# Fitting an antibody to a loop of a ubiquitin Mut7-C domain-containing protein

A surface loop rich in glycine, proline and threonine offers few large side chains to grip. Its partner must find nonpolar patches while compensating any polar groups it shields from water. This was the problem posed by a ubiquitin Mut7-C domain-containing protein from Bacillota, whose sequence here may represent a single domain.

Target sequence: MKVEVRVFSGLESYIPGTTFGQIIPVPITEGLTGRELLTKLNIPEDKVHTFLVNGIHKDFAVILNDGDRVSLFPAVAGG

Starting antibody Fv: VH: EVQLVESGGGLVQPGGSLRLSCAASGYTISTYFMHWVRQAPGKGLEWVGYNMLRLDITNYNEKFKGRFTISSDKSKNTAYLQMNSLRAEDTAVYYCSRQGGDKWFDYWGQGTLVTVSS VL: DIQMTQSPSSLSASVGDRVTITCRASQAIENLLAWYQQKPGKAPKLLIYSASSLETGVPSRFSGSGSGTDFTLTISSLQPEDFATYYCQESLSTEYTFGQGTKVEIK

Co-folded model of the target and the binder:
């Protein structure tokens, strides 16, 4: 199972070598939550303002499914 | 200071196998994407695949499915390309390249030549 | 997967000429495109990333533009060291497709 992760607007610094908006195919286990995905990516939860799954804002507790498209955006810093 | 050095190329018969190595220095390979790219004589660049150890990601160009295996050894700071069931069309220079942030493939090795011929 | 088509396949030009190379993606790739220069017997060298950002140490006569499906590499005043083959490459998909290359030759 895997999800397609895209990180934006500075969150790519937590994944060295990642390009802004690149699709990263991240392997997951059945039942993995959005919160657990952030831990796997080494992205602090408090740095993520917008968590989209298949284009829809979701709570970090959501259970991810094979093939889900996950987009991560940081807290807005005034701009 | 970042350097990538490929090795293991040579002459091999059709149907044979060969393992290429990409030794990295100046950084730790486990946290970056390491790509393999090949170039047949007189032809263009062709992406083969990549590995990223920290996230346990390996991905391949569908063309090489089942014949090529990409891996890495963190303790040796080295990436590998295992090629099996080699064909004449696999004759190429094989490069490893690091994917660096917003800069795509920012470091490349010198390449190692693989010749598949009877 | 995404197909990348470069035009032209080759061109002849003189020192001082303005050279334009195009790259077309079979589907939208946002700005996730890079340009590489390769000289005979050498590894490719990154010139432009994210469609328009110049890599460190690359002369300002190189520029990139475009987004979506149509991209352009421009050399404003061709120099002797610029005779090479140029490749575009997308990184939106999981397969990192290269264009077929454009050879720039001395006229």
């Amino acid at each position: 199972m895997k999800v397609e992760v895209r990180v934006f607007s500075g969150l790519e610094s937590y994944i060295p070598g990642t390009t802004f908006g690149q699709i990263i195919p991240v392997p997951i286990t059945e039942g993995l939550t959005g919160r657990e995905l952030l831990t796997k990516l080494n992205i602090p939860e408090d740095k993520v303002h917008t968590f989209l799954v298949n284009g829809i804002h979701k709570d970090f507790a959501v259970i991810l499914n094979d093939g889900d498209r996950v987009s991560l955006f940081p807290a807005v810093a005034g701009g | 200071e970042v350097q990538l050095v490929e090795s293991g190329g040579g002459l091999v018969q059709p149907g044979g196998s060969l393992r290429l190595s990409c030794a990295a220095s100046g950084y730790t390979i486990s946290t970056y994407f390491m790509h393999w790219v090949r170039q047949a004589p007189g032809k263009g660049l062709e992406w083969v695949g990549y590995n990223m150890l920290r996230l346990d990601i390996t991905n391949y160009n569908e063309k090489f499915k089942g014949r090529f295996t990409i891996s890495s050894d963190k303790s040796k700071n080295t990436a590998y390309l295992q090629m099996n069931s080699l064909r004449a069309e696999d004759t190429a220079v094989y490069y490893c390249s690091r994917q660096g942030g917003d800069k795509w493939f920012d470091y490349w090795g010198q390449g190692t030549l693989v010749t598949v011929s009877s | 997967d995404i197909q990348m088509t470069q035009s032209p396949s080759s061109l002849s030009a003189s020192v001082g000429d303005r050279v334009t190379i195009t790259c077309r993606a079979s589907q939208a790739i946002e700005n996730l495109l890079a340009w590489y220069q390769q000289k005979p017997g050498k590894a490719p060298k990154l010139l432009i990333y994210s469609a328009s950002s110049l890599e460190t140490g690359v002369p300002s006569r190189f520029s990139g533009s475009g987004s979506g499906t149509d991209f352009t590499l421009t050399i404003s005043s061709l120099q002797p060291e610029d005779f090479a083959t140029y490749y575009c490459q997308e990184s939106l998909s999981t397969e990192y497709t290269f264009g077929q290359g454009t050879k720039v030759e001395i006229k």

All structures were predicted, and every effect on binding was judged from a computed interface rather than measured. Numbering runs sequentially along each chain. Antibody residues are marked VH or VL, and unmarked residues belong to the target.

The site comprised the loop from Ile15 to Ile23, neighbouring strands, and the end of a helix at Lys40 and Leu41. Initially, CDR-H3 hydrogen-bonded to Gly17 and Gln22, CDR-H2 reached Tyr14 and Leu41, and CDR-L3 lay against Ile23 and Pro25. VL Glu30 formed a salt bridge with Arg6.

## 1. VL Tyr96→Gln

This CDR-L3 mutation strengthened the modelled interaction and was carried forward. The tyrosine had hydrogen-bonded to Gln22, whereas glutamine made no persistent target contact. Elsewhere, VH Asp102 gained a hydrogen bond to Thr19, VL Leu92 paired backbone to backbone with Ile23, and VL Thr94 also met Ile23. Removing the ring may have let the surrounding loops settle closer.

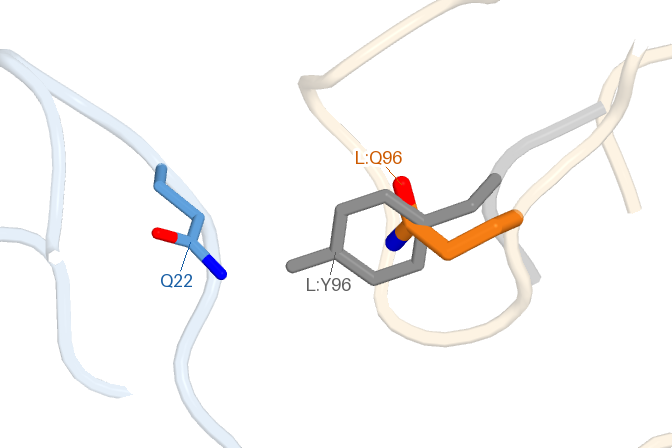
VL Tyr96→Gln is shown near target Gln22, with the old side chain gray, the new one orange and target residues blue. Each close-up shows one of several predicted models, with close polar atoms joined by dashes; the text goes by what most predictions agree on, which may be fewer bonds.

## 2. VH Gly101→Asn

Predicted binding was essentially unchanged, and glycine was kept. Its backbone had bonded to that of Gly17, a partner that asparagine also engaged. Next door in CDR-H3, VH Asp102 traded its Thr19 bond for bonds to the backbone of Thr18 and Phe20, but approached the similarly charged Glu12. Gains and costs may have cancelled.

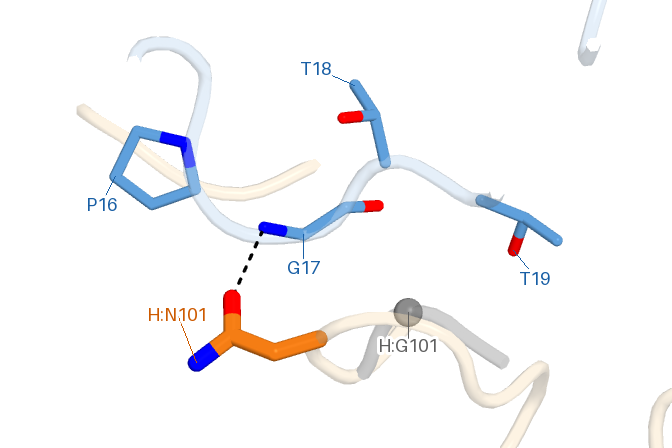
VH Gly101→Asn is shown with target Pro16, Gly17, Thr18 and Thr19.

## 3. VH Asp102→Asn

The candidate was about as good a predicted binder as the best design so far, which stood. Asparagine preserved the hydrogen bond to Thr19 and added one to the Phe20 backbone. The negative charge thus seemed dispensable, although the extra bond brought no evident benefit.

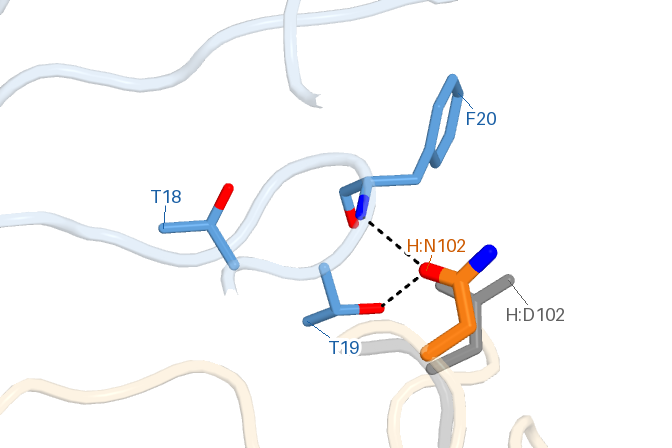
VH Asp102→Asn is shown with target Thr18, Thr19 and Phe20.

## 4. VL Thr94→Asp

The modelled interaction held steady, and the mutation was not adopted. Threonine had rested against Ile23 and Pro25. Aspartate kept only the proline contact and placed its charge near Glu4. Both changes would seem unfavourable, so the contacts did not explain this tolerance.

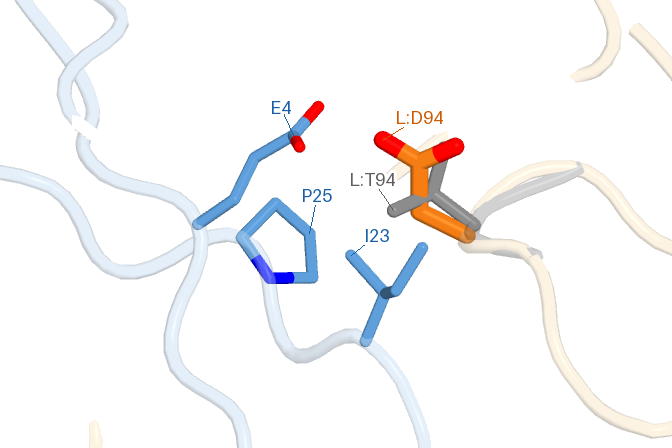
VL Thr94→Asp is shown with target Glu4, Ile23 and Pro25.

## 5. VL Leu32→Ile

Exchanging these isomers in CDR-L1 made no appreciable difference to predicted binding, and leucine stayed. Each only grazed Thr19, Phe20 and Gly21. With so little contact, moving a methyl branch probably had little to alter.

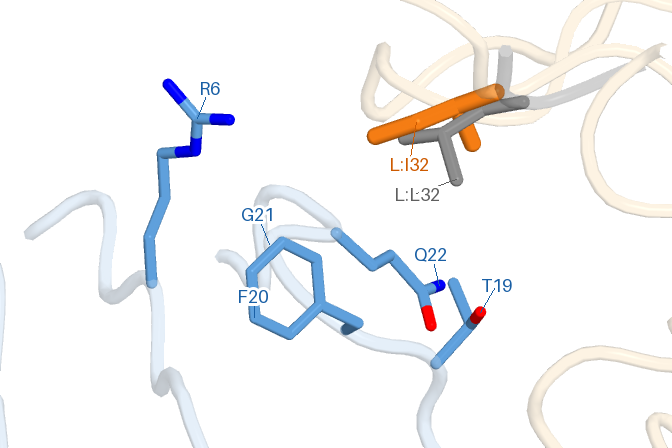
VL Leu32→Ile is shown with target Arg6 and Thr19 through Gln22.

## 6. VH Phe33→Pro and Gly101→Ser; VL Leu32→Ile and Ser93→Arg

Together these mutations gave a far poorer predicted binder, which could not be placed reliably on the target. Previously, VH Phe33 had brushed Ile15, Pro16 and Ile24, VH Gly101 had bonded to Gly17, and VL Ser93 had lacked a stable contact. Proline might have distorted CDR-H1, but no culprit was isolated. Only VL Leu32→Ile had been tested alone, without effect.

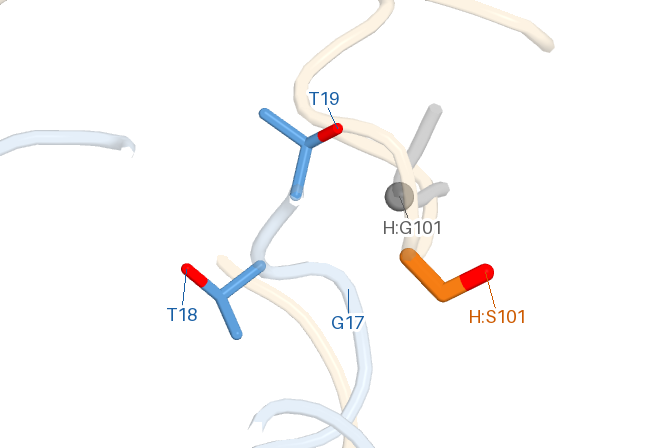
VH Gly101→Ser is overlaid on the earlier design's pose beside target Gly17, Thr18 and Thr19.

## 7. VH Leu55→Glu and Gln99→Glu

The modelled interaction became much weaker, leaving no trustworthy binding geometry. VH Leu55 had made a hydrophobic contact with Leu41, while VH Gln99 had hydrogen-bonded to Gln22 and the Gly17 backbone. Glutamate is costly to bury and, unlike glutamine, its side chain normally cannot donate a hydrogen bond. Either mutation could have been responsible.

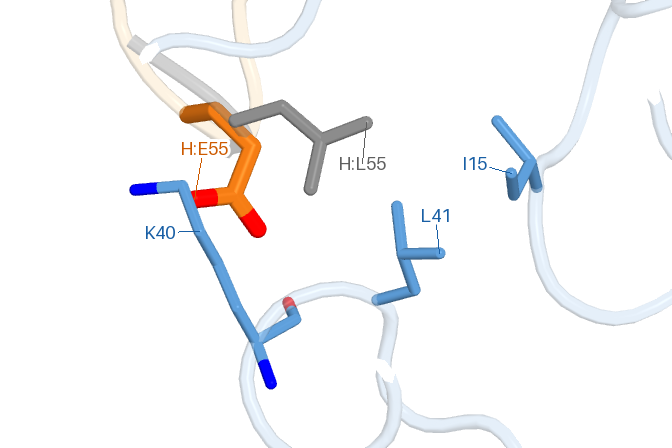
VH Leu55→Glu is overlaid on the earlier design's pose beside target Ile15, Lys40 and Leu41.

## 8. VH Ile57→Phe and Trp104→Glu; VL Leu92→Thr and Ser93→Leu

Predicted binding fell sharply, and the candidate's orientation was uncertain. In its parent, VH Ile57 had lain against Pro25, VH Trp104 against Thr19 and Gln22, and VL Leu92 against Ile23. Replacing tryptophan and leucine with smaller polar residues plausibly removed useful packing surface, although the individual effects could not be separated.

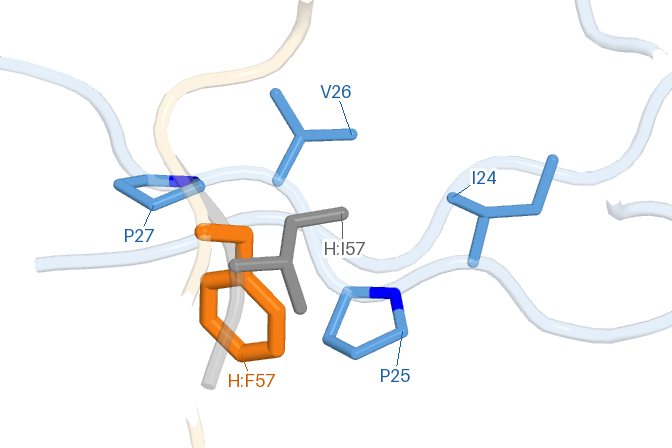
VH Ile57→Phe is shown with target Ile24, Pro25, Val26 and Pro27.

## 9. VH Arg54→Lys, Leu55→Gln and Ile57→Leu; VL Glu30→Asp

This candidate was a much poorer predicted binder, with no dependable docking arrangement. VH Arg54 had bonded to the backbone of Tyr14 and Leu41, VH Leu55 and VH Ile57 had supplied nonpolar contacts, and VL Glu30 had paired with Arg6. Lysine lacks arginine's spread of donors, and aspartate has less reach than glutamate. Preserving charge may therefore have failed to preserve geometry.

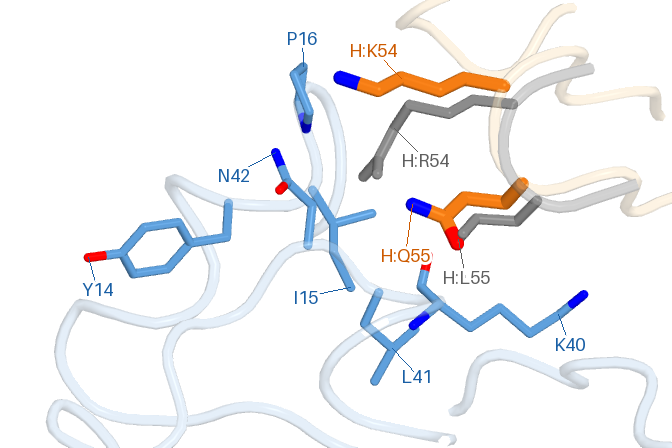
VH Leu55→Gln and Arg54→Lys are overlaid on the earlier design's pose beside target Tyr14 through Pro16 and Lys40 through Asn42.

## 10. VH Leu55→Tyr, Asp56→Gly, Asn59→Thr and Gly100→Val

A large weakening of the modelled interaction followed, and no convincing complex emerged. Apart from VH Leu55 against Leu41, the replaced residues had made only glancing contacts: VH Asp56 with Pro27, VH Asn59 with Pro25 and VH Gly100 with Gly17. Tyrosine or valine might have crowded the interface, or the new glycine loosened CDR-H2.

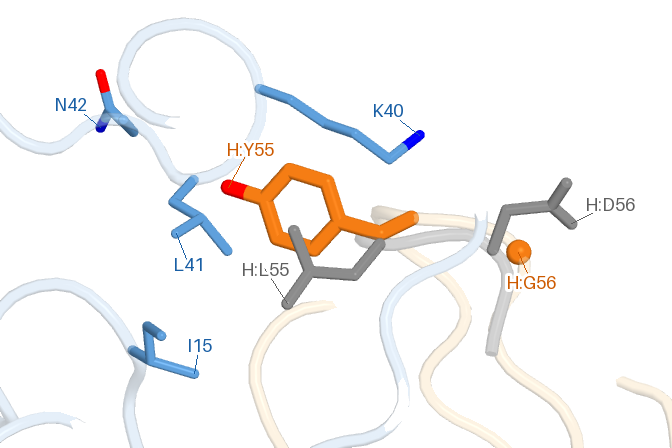
VH Leu55→Tyr and Asp56→Gly are overlaid on the earlier design's pose beside target Ile15, Lys40, Leu41 and Asn42.

## 11. VH Asp102→Asn; VL Ser91→Leu

The pair produced a better predicted binder and became the best design so far. Serine had only skimmed Thr19 and Gln22, but leucine fitted against Thr19. VH Asn102 bonded to the Phe20 backbone in place of Thr19, the VH Gly101 backbone picked up Thr19, and VH Leu55 reached Lys40. Because the asparagine alone had made no difference, the gain probably came from the leucine's added nonpolar surface, perhaps in cooperation with it.

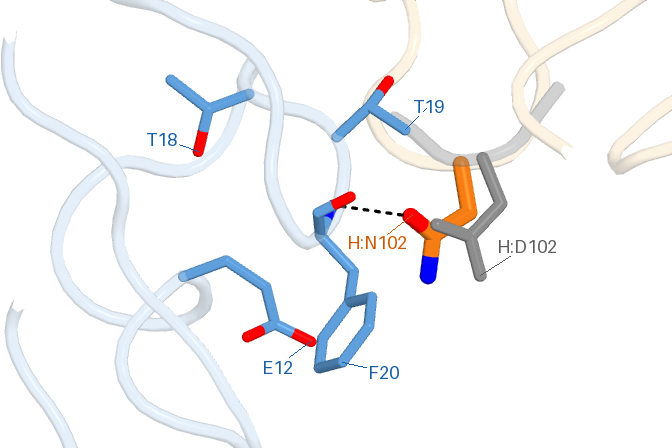
VH Asp102→Asn is shown with target Glu12, Thr18, Thr19 and Phe20.

## 12. VH Asp56→Glu and Asn102→Thr; VL Ser93→Gly and Gln96→Phe

With these mutations the modelled interaction was far weaker. VH Thr102 lost the bond to the Phe20 backbone, VH Gly101 lost its bonds to Gly17 and Thr19, and VH Leu55 left Lys40. The other new residues touched the target lightly or not at all, though VH Ile57 gained Val26. Disrupted hydrogen bonding by CDR-H3 was a plausible cause, but it could not be traced to one mutation.

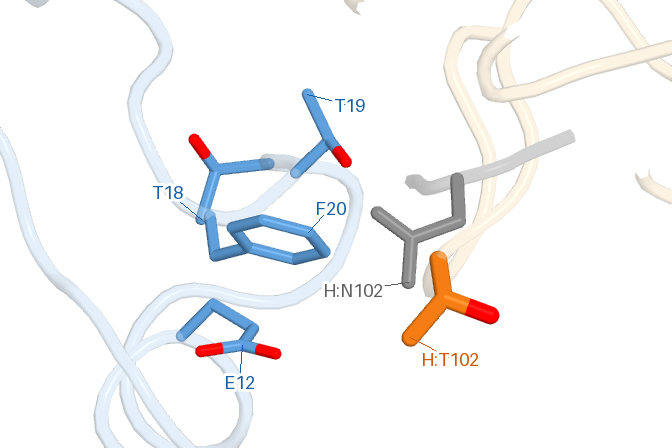
VH Asn102→Thr is shown with target Glu12, Thr18, Thr19 and Phe20.

## 13. VH Arg54→Tyr

Tyrosine made the antibody a poorer predicted binder, so arginine remained. Hydrogen bonds to the backbone of Tyr14 and Leu41 gave way to a ring contact with Pro16. VH Phe33 and VH Met52 gained contacts with the target loop, while VH Tyr32 lost Pro16, VH Leu55 lost Lys40 and VH Ile57 lost Pro25. In this setting, the new packing apparently failed to repay the losses.

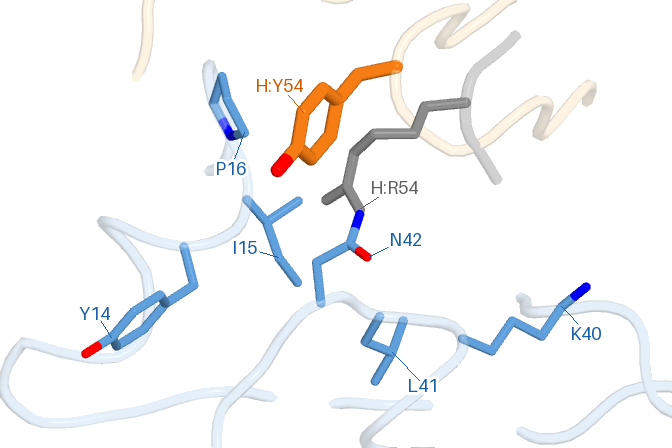
VH Arg54→Tyr is shown with target Tyr14 through Pro16 and Lys40 through Asn42.

## 14. VH Leu55→Ser and Gly101→Thr; VL Leu92→Lys and Ser93→Tyr

The modelled interaction weakened, and the candidate was set aside. VH Ser55 largely gave up leucine's contacts with Lys40 and Leu41. VH Thr101 met Glu12 and still bonded to Gly17, but no longer to Thr19. VL Lys92 retained its hold on Ile23, now joined by VL Tyr93, yet brought positive charge near Arg6. Repulsion and lost packing, including that of VL Leu91 against Thr19, may both have contributed.

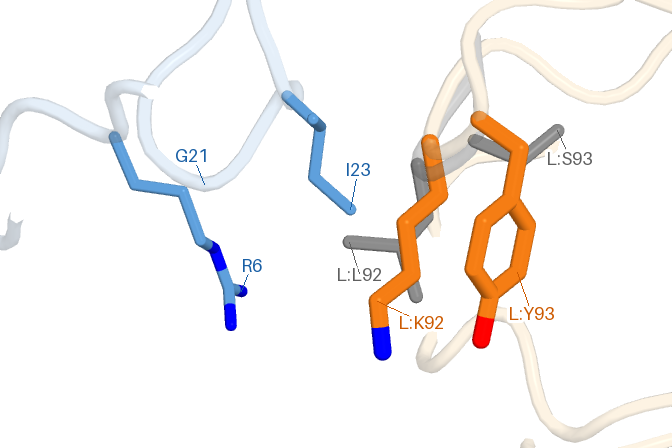
VL Leu92→Lys and Ser93→Tyr are shown with target Arg6, Gly21 and Ile23.

## 15. VH Tyr32→Ala

Predicted binding stayed about level, and the best design so far was retained. The CDR-H1 tyrosine had covered Pro16 and Gly17, whereas alanine merely brushed Pro16. VH Phe33 gained Ile15 and Gly17, and VH Met52 gained Pro16, although CDR-H2 lost contacts with Pro25, Lys40 and the Leu41 backbone. Neighbouring residues seemed able to compensate for the missing ring.

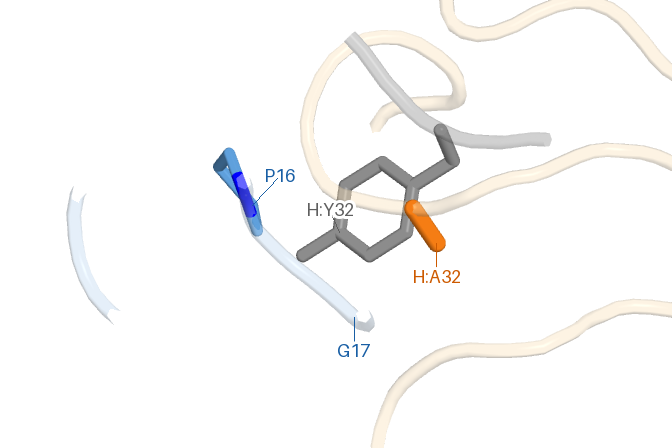
VH Tyr32→Ala is shown with target Pro16 and Gly17.

## 16. VH Tyr32→Ala, Met52→Gln, Arg54→Tyr and Gly100→Ala

This combination gave a stronger modelled interaction and was adopted. Where methionine had only grazed Ile15, VH Gln52 lay against Pro16 and hydrogen-bonded to its backbone. VH Tyr54 gave up arginine's backbone bonds but met Pro16 and bonded to Asn42. Both alanines touched the target lightly, while VH Phe33 spread across Ile15, Pro16 and Gly17. Some contacts with Thr19, Pro25 and Lys40 disappeared.

Individually, VH Tyr32→Ala had been neutral and VH Arg54→Tyr unfavourable. Glutamine's new hydrogen bond offered an attractive explanation for the difference, but neither it nor VH Gly100→Ala was tested alone.

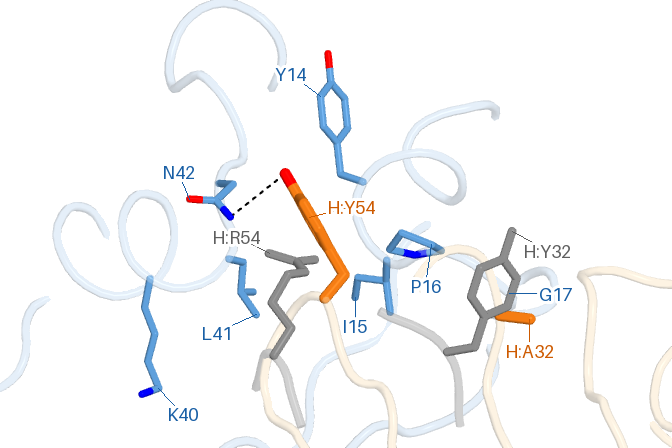
VH Arg54→Tyr and Tyr32→Ala are shown with target Tyr14 through Gly17 and Lys40 through Asn42.

## The resulting antibody

Candidate 16 was the best overall and a far better predicted binder than the starting antibody, although confidence in its interface was only moderate. It carried VH Ala32, Gln52, Tyr54, Ala100 and Asn102, together with VL Leu91 and Gln96.

Final sequence: VH: EVQLVESGGGLVQPGGSLRLSCAASGYTISTAFMHWVRQAPGKGLEWVGYNQLYLDITNYNEKFKGRFTISSDKSKNTAYLQMNSLRAEDTAVYYCSRQAGNKWFDYWGQGTLVTVSS VL: DIQMTQSPSSLSASVGDRVTITCRASQAIENLLAWYQQKPGKAPKLLIYSASSLETGVPSRFSGSGSGTDFTLTISSLQPEDFATYYCQELLSTEQTFGQGTKVEIK

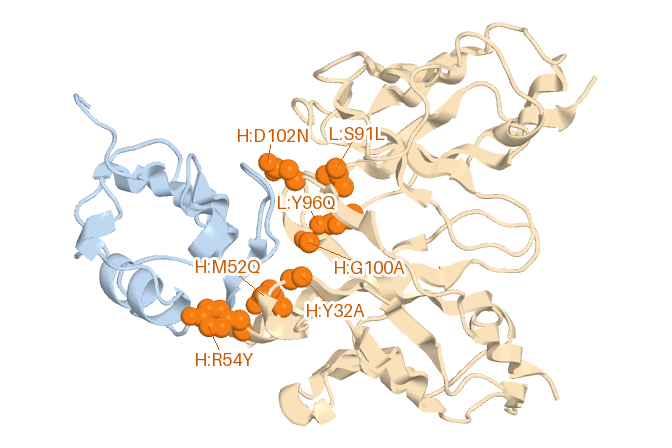
The whole final complex is shown with the target pale blue, the antibody pale orange and side chains that differ from the start as orange spheres.

## What the target asked of a binder

The predictions favoured polar groups matched to the loop's backbone: VH Gln52 at Pro16, VH Gln99 and the VH Gly101 backbone at Gly17, and VH Asn102 at Phe20. The latter two amide side chains also bonded to Gln22 and Thr19, respectively.

Around these, the favoured model placed aromatic rings against the loop, with VH Phe33 along Ile15 to Thr18, VH Tyr54 at Pro16 and VH Trp104 at Thr19. Aliphatic residues covered the flanks, with VH Leu55 at Ile15 and Leu41, VH Ile57 at Ile24 and VL Leu92 at Ile23. VH Asn59 bonded to Lys2 and the Pro25 backbone, and acidic VL Glu30 complemented Arg6. The predictions also preferred leucine to serine at VL 91, and glutamine to tyrosine at VL 96.

They discouraged exchanging VH Arg54 for tyrosine without accompanying changes. More tentatively, since the evidence came from combined mutations, they argued against polar replacements for VH Leu55, acidic residues at VH 99 or VH 104, positive charge beside Arg6, and disturbing the hydrogen bonds between CDR-H3 and the target loop.